# Side-chain replacements in a minibinder against a Brevundimonas monooxygenase

A helical tryptophan, followed directly by a proline, distinguishes the site examined here on the antibiotic biosynthesis monooxygenase from Brevundimonas sp. The binder was a 92-residue minibinder. All structures and binding effects described here were predicted by computation, not measured in a laboratory.

Target sequence: MYGLITRLTANPGQREALTELLVGGLAYRPGCLSYIVALDPQTHDGLWVTEVWMDEAAHKASLAMPETKSFTTRGWPMIATMHDTVVTQPVGGLGLD

Starting binder sequence: SIKAYKQVIDLDEGTLTVFYPNGKEATYEKDGDSDTFTFTLTEEDPPDYRVTIDVDRDGDKASATITVDPPNAKVEMVQLGDNLFIKLEIDN

The two are predicted to dock like this:
Amino acid sequence: MYGLITRLTANPGQREALTELLVGGLAYRPGCLSYIVALDPQTHDGLWVTEVWMDEAAHKASLAMPETKSFTTRGWPMIATMHDTVVTQPVGGLGLD
Amino acid sequence: SIKAYKQVIDLDEGTLTVFYPNGKEATYEKDGDSDTFTFTLTEEDPPDYRVTIDVDRDGDKASATITVDPPNAKVEMVQLGDNLFIKLEIDN
């Protein structure tokens, strides 16, 4: 499995719109095992995106999909800062069977 | 004040999308022989900025050389697959 953890800071007043865009646009992608968008309760504008993929190749294939490119392009104007993405190697968990 | 201008290059289609703070968008196509885009960042308040983006590709990786005239921009870039995301910060 191939995991990604990304912290984003939205532009002021745009966190909710950005969250809706990410969740709504990425509901089903081949090889995606988990996709969770979570608000940071300690900030007004911070959020986390946690992803688990079958493998890195499935993630790369998803990035070439027109729908993925459309949603990430629409999200970019709402993002003040895209912090570094952490790559992980998920080994399991409830819901990842 | 510091203003952020955002762009996205679709490296596969060879298109540039420019986003303005007021929500306006503009789309440009590259010259067929080059990976270069030239455009003007026009604001309600001067100055206008002339921007040239020269894309350099090495396999799956891409980067860009960005020239802003007048020069006064901090540049940040993130590549995600076929998309190169660009942020220009300009202190007016």
């Amino acid at each position: 499995m191939y995991g990604l953890i990304t912290r984003l800071t939205a532009n002021p007043g745009q966190r909710e719109a950005l969250t809706e865009l990410l969740v709504g646009g990425l509901a089903y992608r081949p090889g995606c095992l988990s996709y969770i968008v979570a608000l940071d309760p300690q900030t007004h504008d911070g959020l986390w995106v946690t992803e688990v993929w079958m493998d890195e190749a499935a993630h790369k294939a998803s990035l070439a999909m027109p729908e993925t490119k459309s949603f990430t392009t629409r999200g970019w104007p709402m993002i003040a800062t895209m912090h570094d993405t952490v790559v992980t190697q998920p080994v399991g968990g409830l819901g990842l069977d | 004040s510091i203003k952020a201008y955002k762009q996205v290059i679709d490296l596969d289609e060879g298109t540039l999308t420019v986003f303005y703070p007021n929500g306006k968008e503009a789309t440009y196509e590259k010259d067929g022989d080059s990976d270069t885009f030239t455009f003007t960042l026009t604001e309600e308040d001067p100055p206008d900025y002339r921007v040239t983006i020269d894309v350099d590709r090495d396999g799956d990786k891409a980067s860009a050389t960005i020239t802003v005239d007048p020069p006064n921009a901090k540049v940040e870039m993130v590549q995600l697959g076929d998309n190169l995301f660009i942020k220009l910060e300009i202190d007016n």

The target presented W76 and P77 alongside the helical residues L63, K69, T72 and T73, with I79 in a loop and A80 and M82 in a strand. The binder met this surface mainly through strands 1, 2, 7 and 8. Its Q7 and I86 backbones hydrogen-bonded to target W76, its V8 rested on T73 and W76, and its D10 formed a salt bridge with K69.

Each mutant was compared with the parent sequence, the best design up to that point. All replacements were in the binder.

## K6L

Binder K6, on strand 1, hydrogen-bonded to the backbone of target W76, P77 and I79 and lay against W76 and P77. Leucine there greatly reduced predicted binding, and no reliable complex was obtained. The lysine amine probably satisfied carbonyls exposed at the end of the target helix, which a hydrocarbon side chain cannot do.

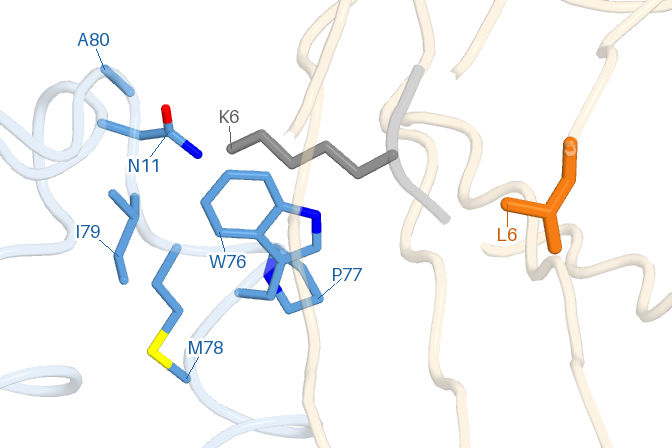
K6L overlaid on the parent's pose near target W76, P77 and I79, with the old side chain gray, the new one orange and target residues blue. Throughout, dashed lines are the polar contacts of just the one model drawn; the discussion ignores those that don't recur across predictions.

## K6A

Alanine cut the same lysine, with its reach to the target backbone, down to a methyl group. Predicted binding was weaker. A6 touched only P77, and binder L80 left target L63. Binder K87 switched its hydrogen bonding from A80 to the backbone of W76 and I79, perhaps partly standing in for the missing amine.

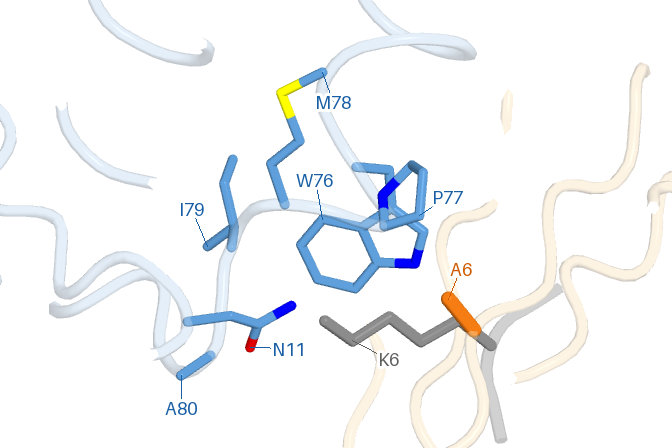
K6A beside target W76, P77 and I79.

## K6W+F85T

This mutant exchanged K6 for tryptophan and put threonine in place of F85, whose ring on strand 8 lay against target T72 and W76. It ranked far lower, and its placement on the target was uncertain. Either the missing amine or the missing phenyl ring could have been responsible.

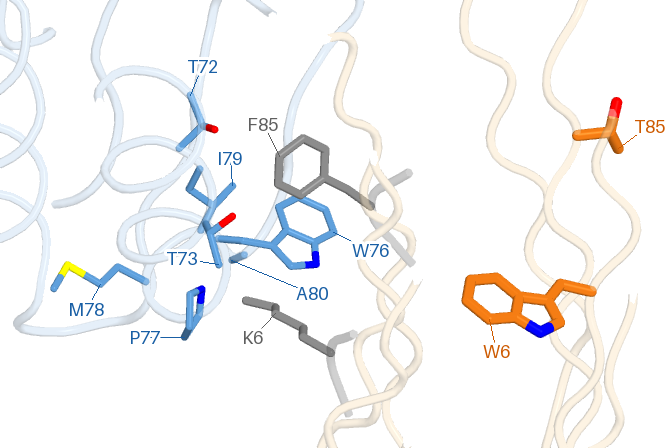
K6W+F85T overlaid on the parent's pose near target T72, W76, P77 and I79.

## F19Y

Tyrosine added a hydroxyl to binder F19, a strand 2 residue that covered target T73 and P77. The replacement was predicted to diminish binding. Y19 kept P77 but lost T73, suggesting that the ring moved to accommodate a polar group with no partner on the target.

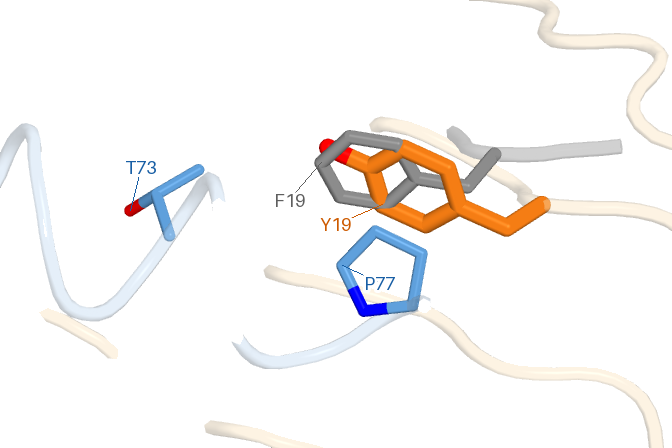
F19Y beside target T73 and P77.

## K87R

Binder K87, on strand 8, donated a hydrogen bond to the backbone of target A80. With arginine, predicted binding was reduced. R87 only grazed W76 and A80, although binder N83 gained a hydrogen bond to T72. The broad guanidinium group may have fitted this spot poorly.

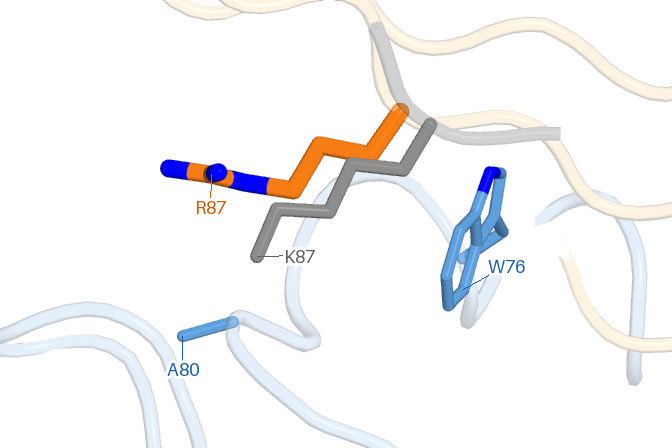
K87R beside target W76 and A80.

## K6N

Asparagine offered a short, neutral hydrogen-bond donor in place of the lysine that reached target W76, P77 and I79. Predicted binding was much weaker. N6 still touched W76 and bonded to its backbone, but lost P77 and I79. Binder K87 picked up I79, while V8 left T73. Polarity without lysine's length and charge was apparently insufficient, although the contacts did not explain why asparagine fared worse than alanine.

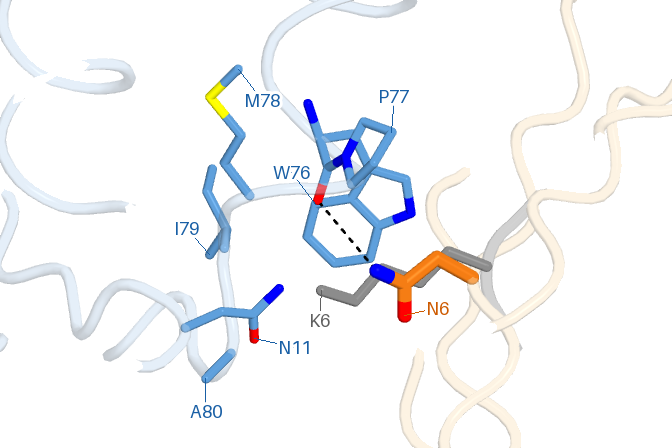
K6N beside target W76, P77 and I79.

## T40S+V78F

Binder T40, on strand 4, had no persistent target contact, and V78, on strand 7, only brushed target M82. Serine and phenylalanine at these positions improved predicted binding, and the mutant became the parent sequence. S40 remained off the interface, whereas F78 reached W76 and M82. A larger ring against these hydrophobic side chains was the likelier cause, but neither replacement was tested alone.

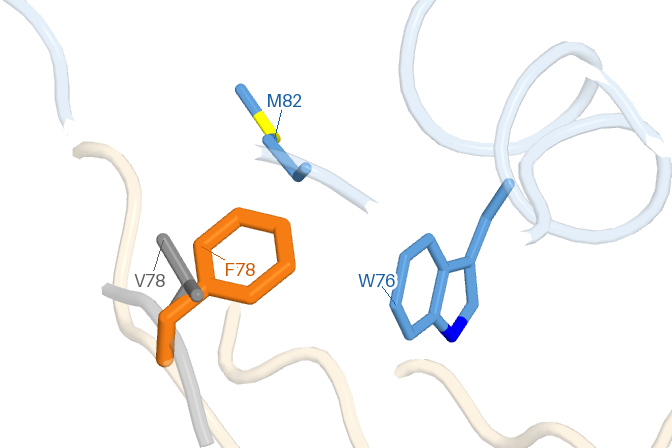
V78F beside target W76 and M82.

## F19Y+K87M

Tyrosine again replaced the F19 ring over target T73 and P77, while methionine removed the K87 amine bonded to A80. The pair ranked far below the new parent sequence. Y19 again lost T73, M87 settled against W76, and the backbone hydrogen bond from binder I86 to W76 disappeared. Tyrosine probably contributed, given its earlier result, but the share of each replacement was unresolved.

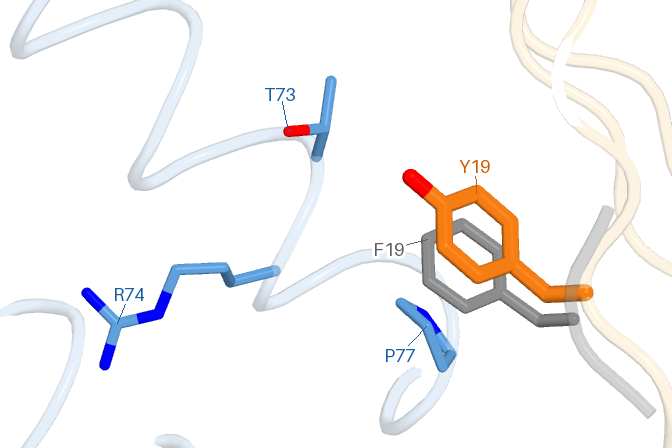
F19Y beside target T73, R74 and P77.

## F78S+L80M

Both replacements lay on strand 7, where binder F78 contacted target W76 and M82 and binder L80 contacted L63. Together they were predicted to diminish binding sharply. S78 made no lasting contact, while M80 kept L63 and added T72. Because position 80 stayed engaged, loss of the ring at 78 was the more plausible cause, though it was not isolated.

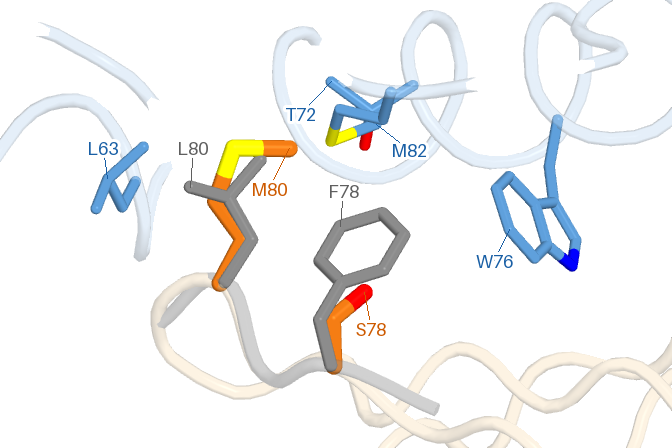
F78S+L80M beside target L63, T72, W76 and M82.

## F19M+I86V

Flexible methionine replaced the F19 ring on target T73 and P77, and valine shortened I86, whose backbone bonded to W76. The mutant ranked lower. Both positions nevertheless kept their partners, and new contacts joined binder L80 to T72, D82 to K69 and K87 to W76. The contacts therefore did not account for the decline.

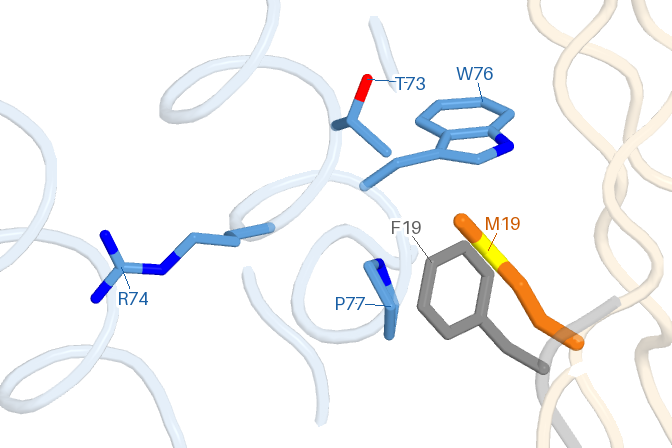
F19M beside target T73, W76 and P77.

## N83L

In the parent sequence, binder N83 on strand 8 made only glancing contact with target K69, T72 and T73. Leucine was predicted to boost binding and was carried forward. L83 lay against K69, and the neighboring binder loop residue D82 formed a salt bridge with that lysine. Leucine probably suited the hydrocarbon stem of K69 better than an amide did, leaving the charged tip available to aspartate.

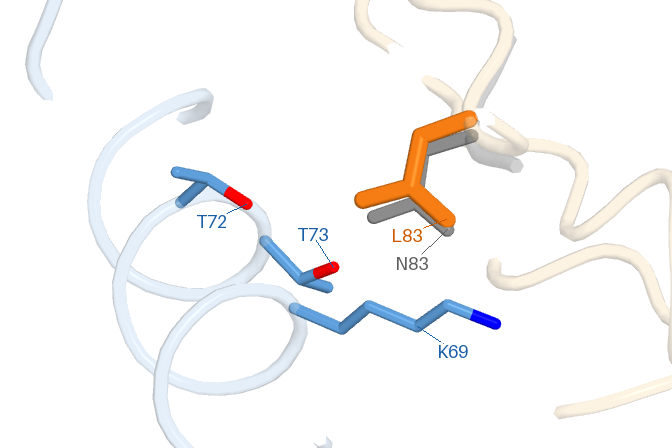
N83L beside target K69, T72 and T73.

## Q7R+L83N

Arginine replaced binder Q7, whose backbone bonded to target W76, and L83, which rested on K69, reverted to asparagine. Predicted binding fell steeply. R7 preserved the backbone bond and N83 still touched K69, but the D82 salt bridge was gone. This agreed with a preference for leucine at 83, although arginine may have added its own penalty.

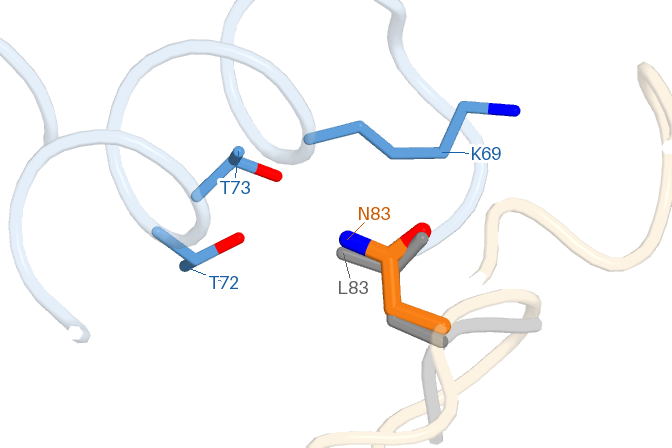
L83N beside target K69, T72 and T73.

## K6F+F19I

Phenylalanine replaced the K6 side chain bonded to the target backbone, and isoleucine replaced the F19 ring on T73 and P77. Predicted binding was greatly reduced, and the binder shifted on the target. F6 touched W76 and P77 without hydrogen bonding, I19 kept only P77, and binder V8 lost W76. Nonpolar contact apparently could not substitute for the amine, though the two effects were not separable.

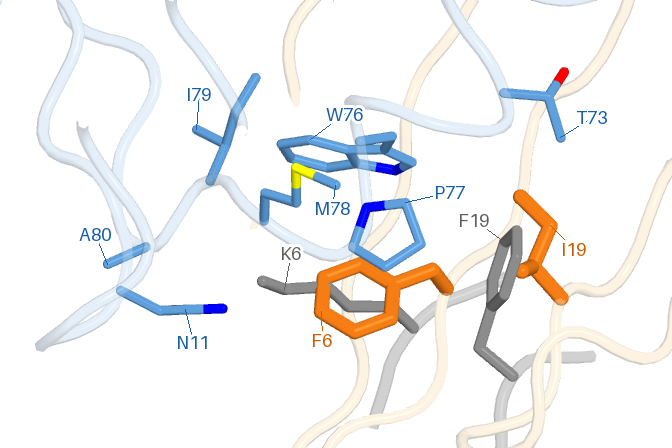
K6F+F19I beside target T73, W76, P77 and I79.

## L83F

Phenylalanine enlarged binder L83, which lay along target K69. This mutant ranked far lower. F83 contacted K69 and T72, and binder E13 gained a salt bridge to K69. However, binder V8 moved from T73 and W76 to T72, and K6 no longer rested on P77. The bulkier ring seemed to disturb the fit of strand 1 against the helix.

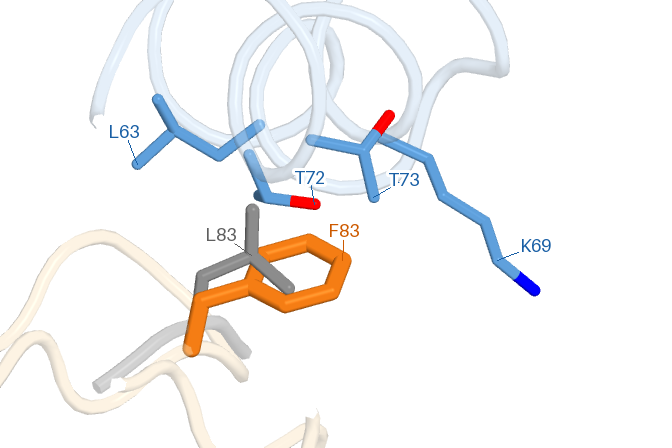
L83F beside target K69, T72 and T73.

## I66V

Binder I66, on strand 6, had no persistent contact with the target. Shortening it to valine left predicted binding essentially unchanged, and the replacement was not retained. V66 also stayed off the interface, where losing a methyl group presumably mattered little.

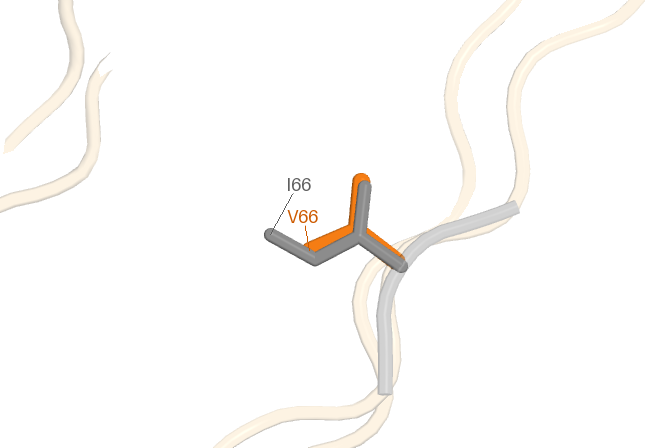
I66V, with no target residue close enough to be drawn.

## S34D

Aspartate introduced a negative charge at binder S34, a loop residue without a regular target partner. The mutant ranked about level with the parent sequence, which was kept. D34 found no partner either, probably being too distant for its charge to matter.

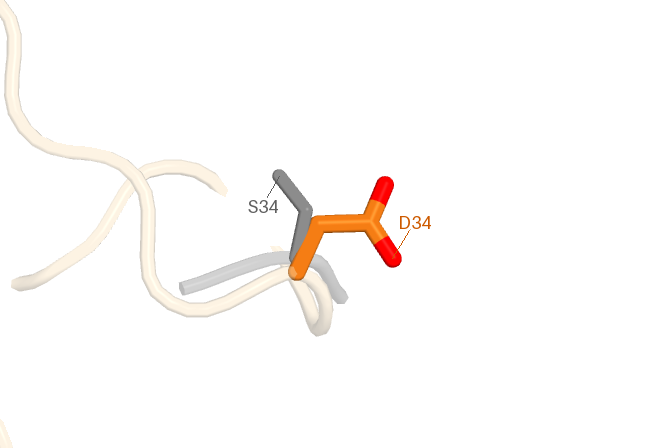
S34D, with no target residue close enough to be drawn.

## K87M

Methionine, this time alone, replaced the binder lysine bonded to the backbone of target A80. Predicted binding stayed about the same, and the parent sequence was retained. M87 only skimmed W76 and A80, and binder K6 lost its hydrogen bond to W76. The A80 bond thus appeared dispensable in this background, suggesting that arginine's earlier penalty reflected its bulk or shape more than the lost bond.

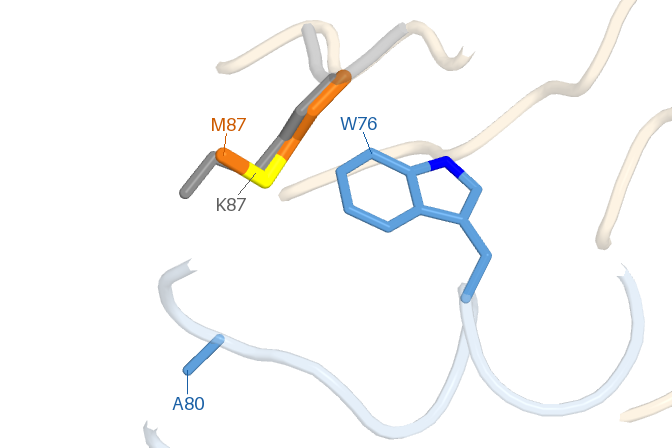
K87M beside target W76 and A80.

## The best design and the target's preferences

The best design was T40S+V78F+N83L. It ranked higher than the starting binder, and its interface was predicted with confidence.

Final binder sequence: SIKAYKQVIDLDEGTLTVFYPNGKEATYEKDGDSDTFTFSLTEEDPPDYRVTIDVDRDGDKASATITVDPPNAKVEMFQLGDLLFIKLEIDN

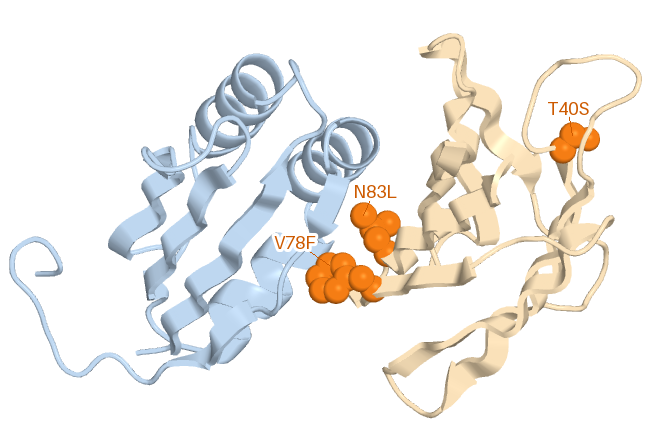
The final complex, with the target pale blue, the binder pale orange and side chains that differ from the start as orange spheres.

The predictions favored an interface built around target W76, with backbone hydrogen bonds from binder Q7 and I86 and nonpolar cover from V8 and F85. At binder position 6 they favored lysine, whose long, charged side chain reached the backbone of W76, P77 and I79. Every mutant lacking it ranked lower.

Elsewhere, the predictions favored hydrophobic side chains of suitable size: phenylalanine at 19 over target T73 and P77, leucine at 83 along K69, and probably phenylalanine at 78, which contacted M82 in the final model. Binder L80 covered L63, and the acidic D10 and D82 paired with the charge of K69. Position 87 accepted lysine or methionine, and the replacements at 34 and 66 made little difference.

The predictions argued against short or nonpolar residues at 6, a hydroxyl on the ring at 19, an aromatic ring at 83, arginine at 87 and, less certainly, a small polar residue at 78. Added contacts did not by themselves signal stronger predicted binding, particularly when those around W76 and P77 were lost in exchange.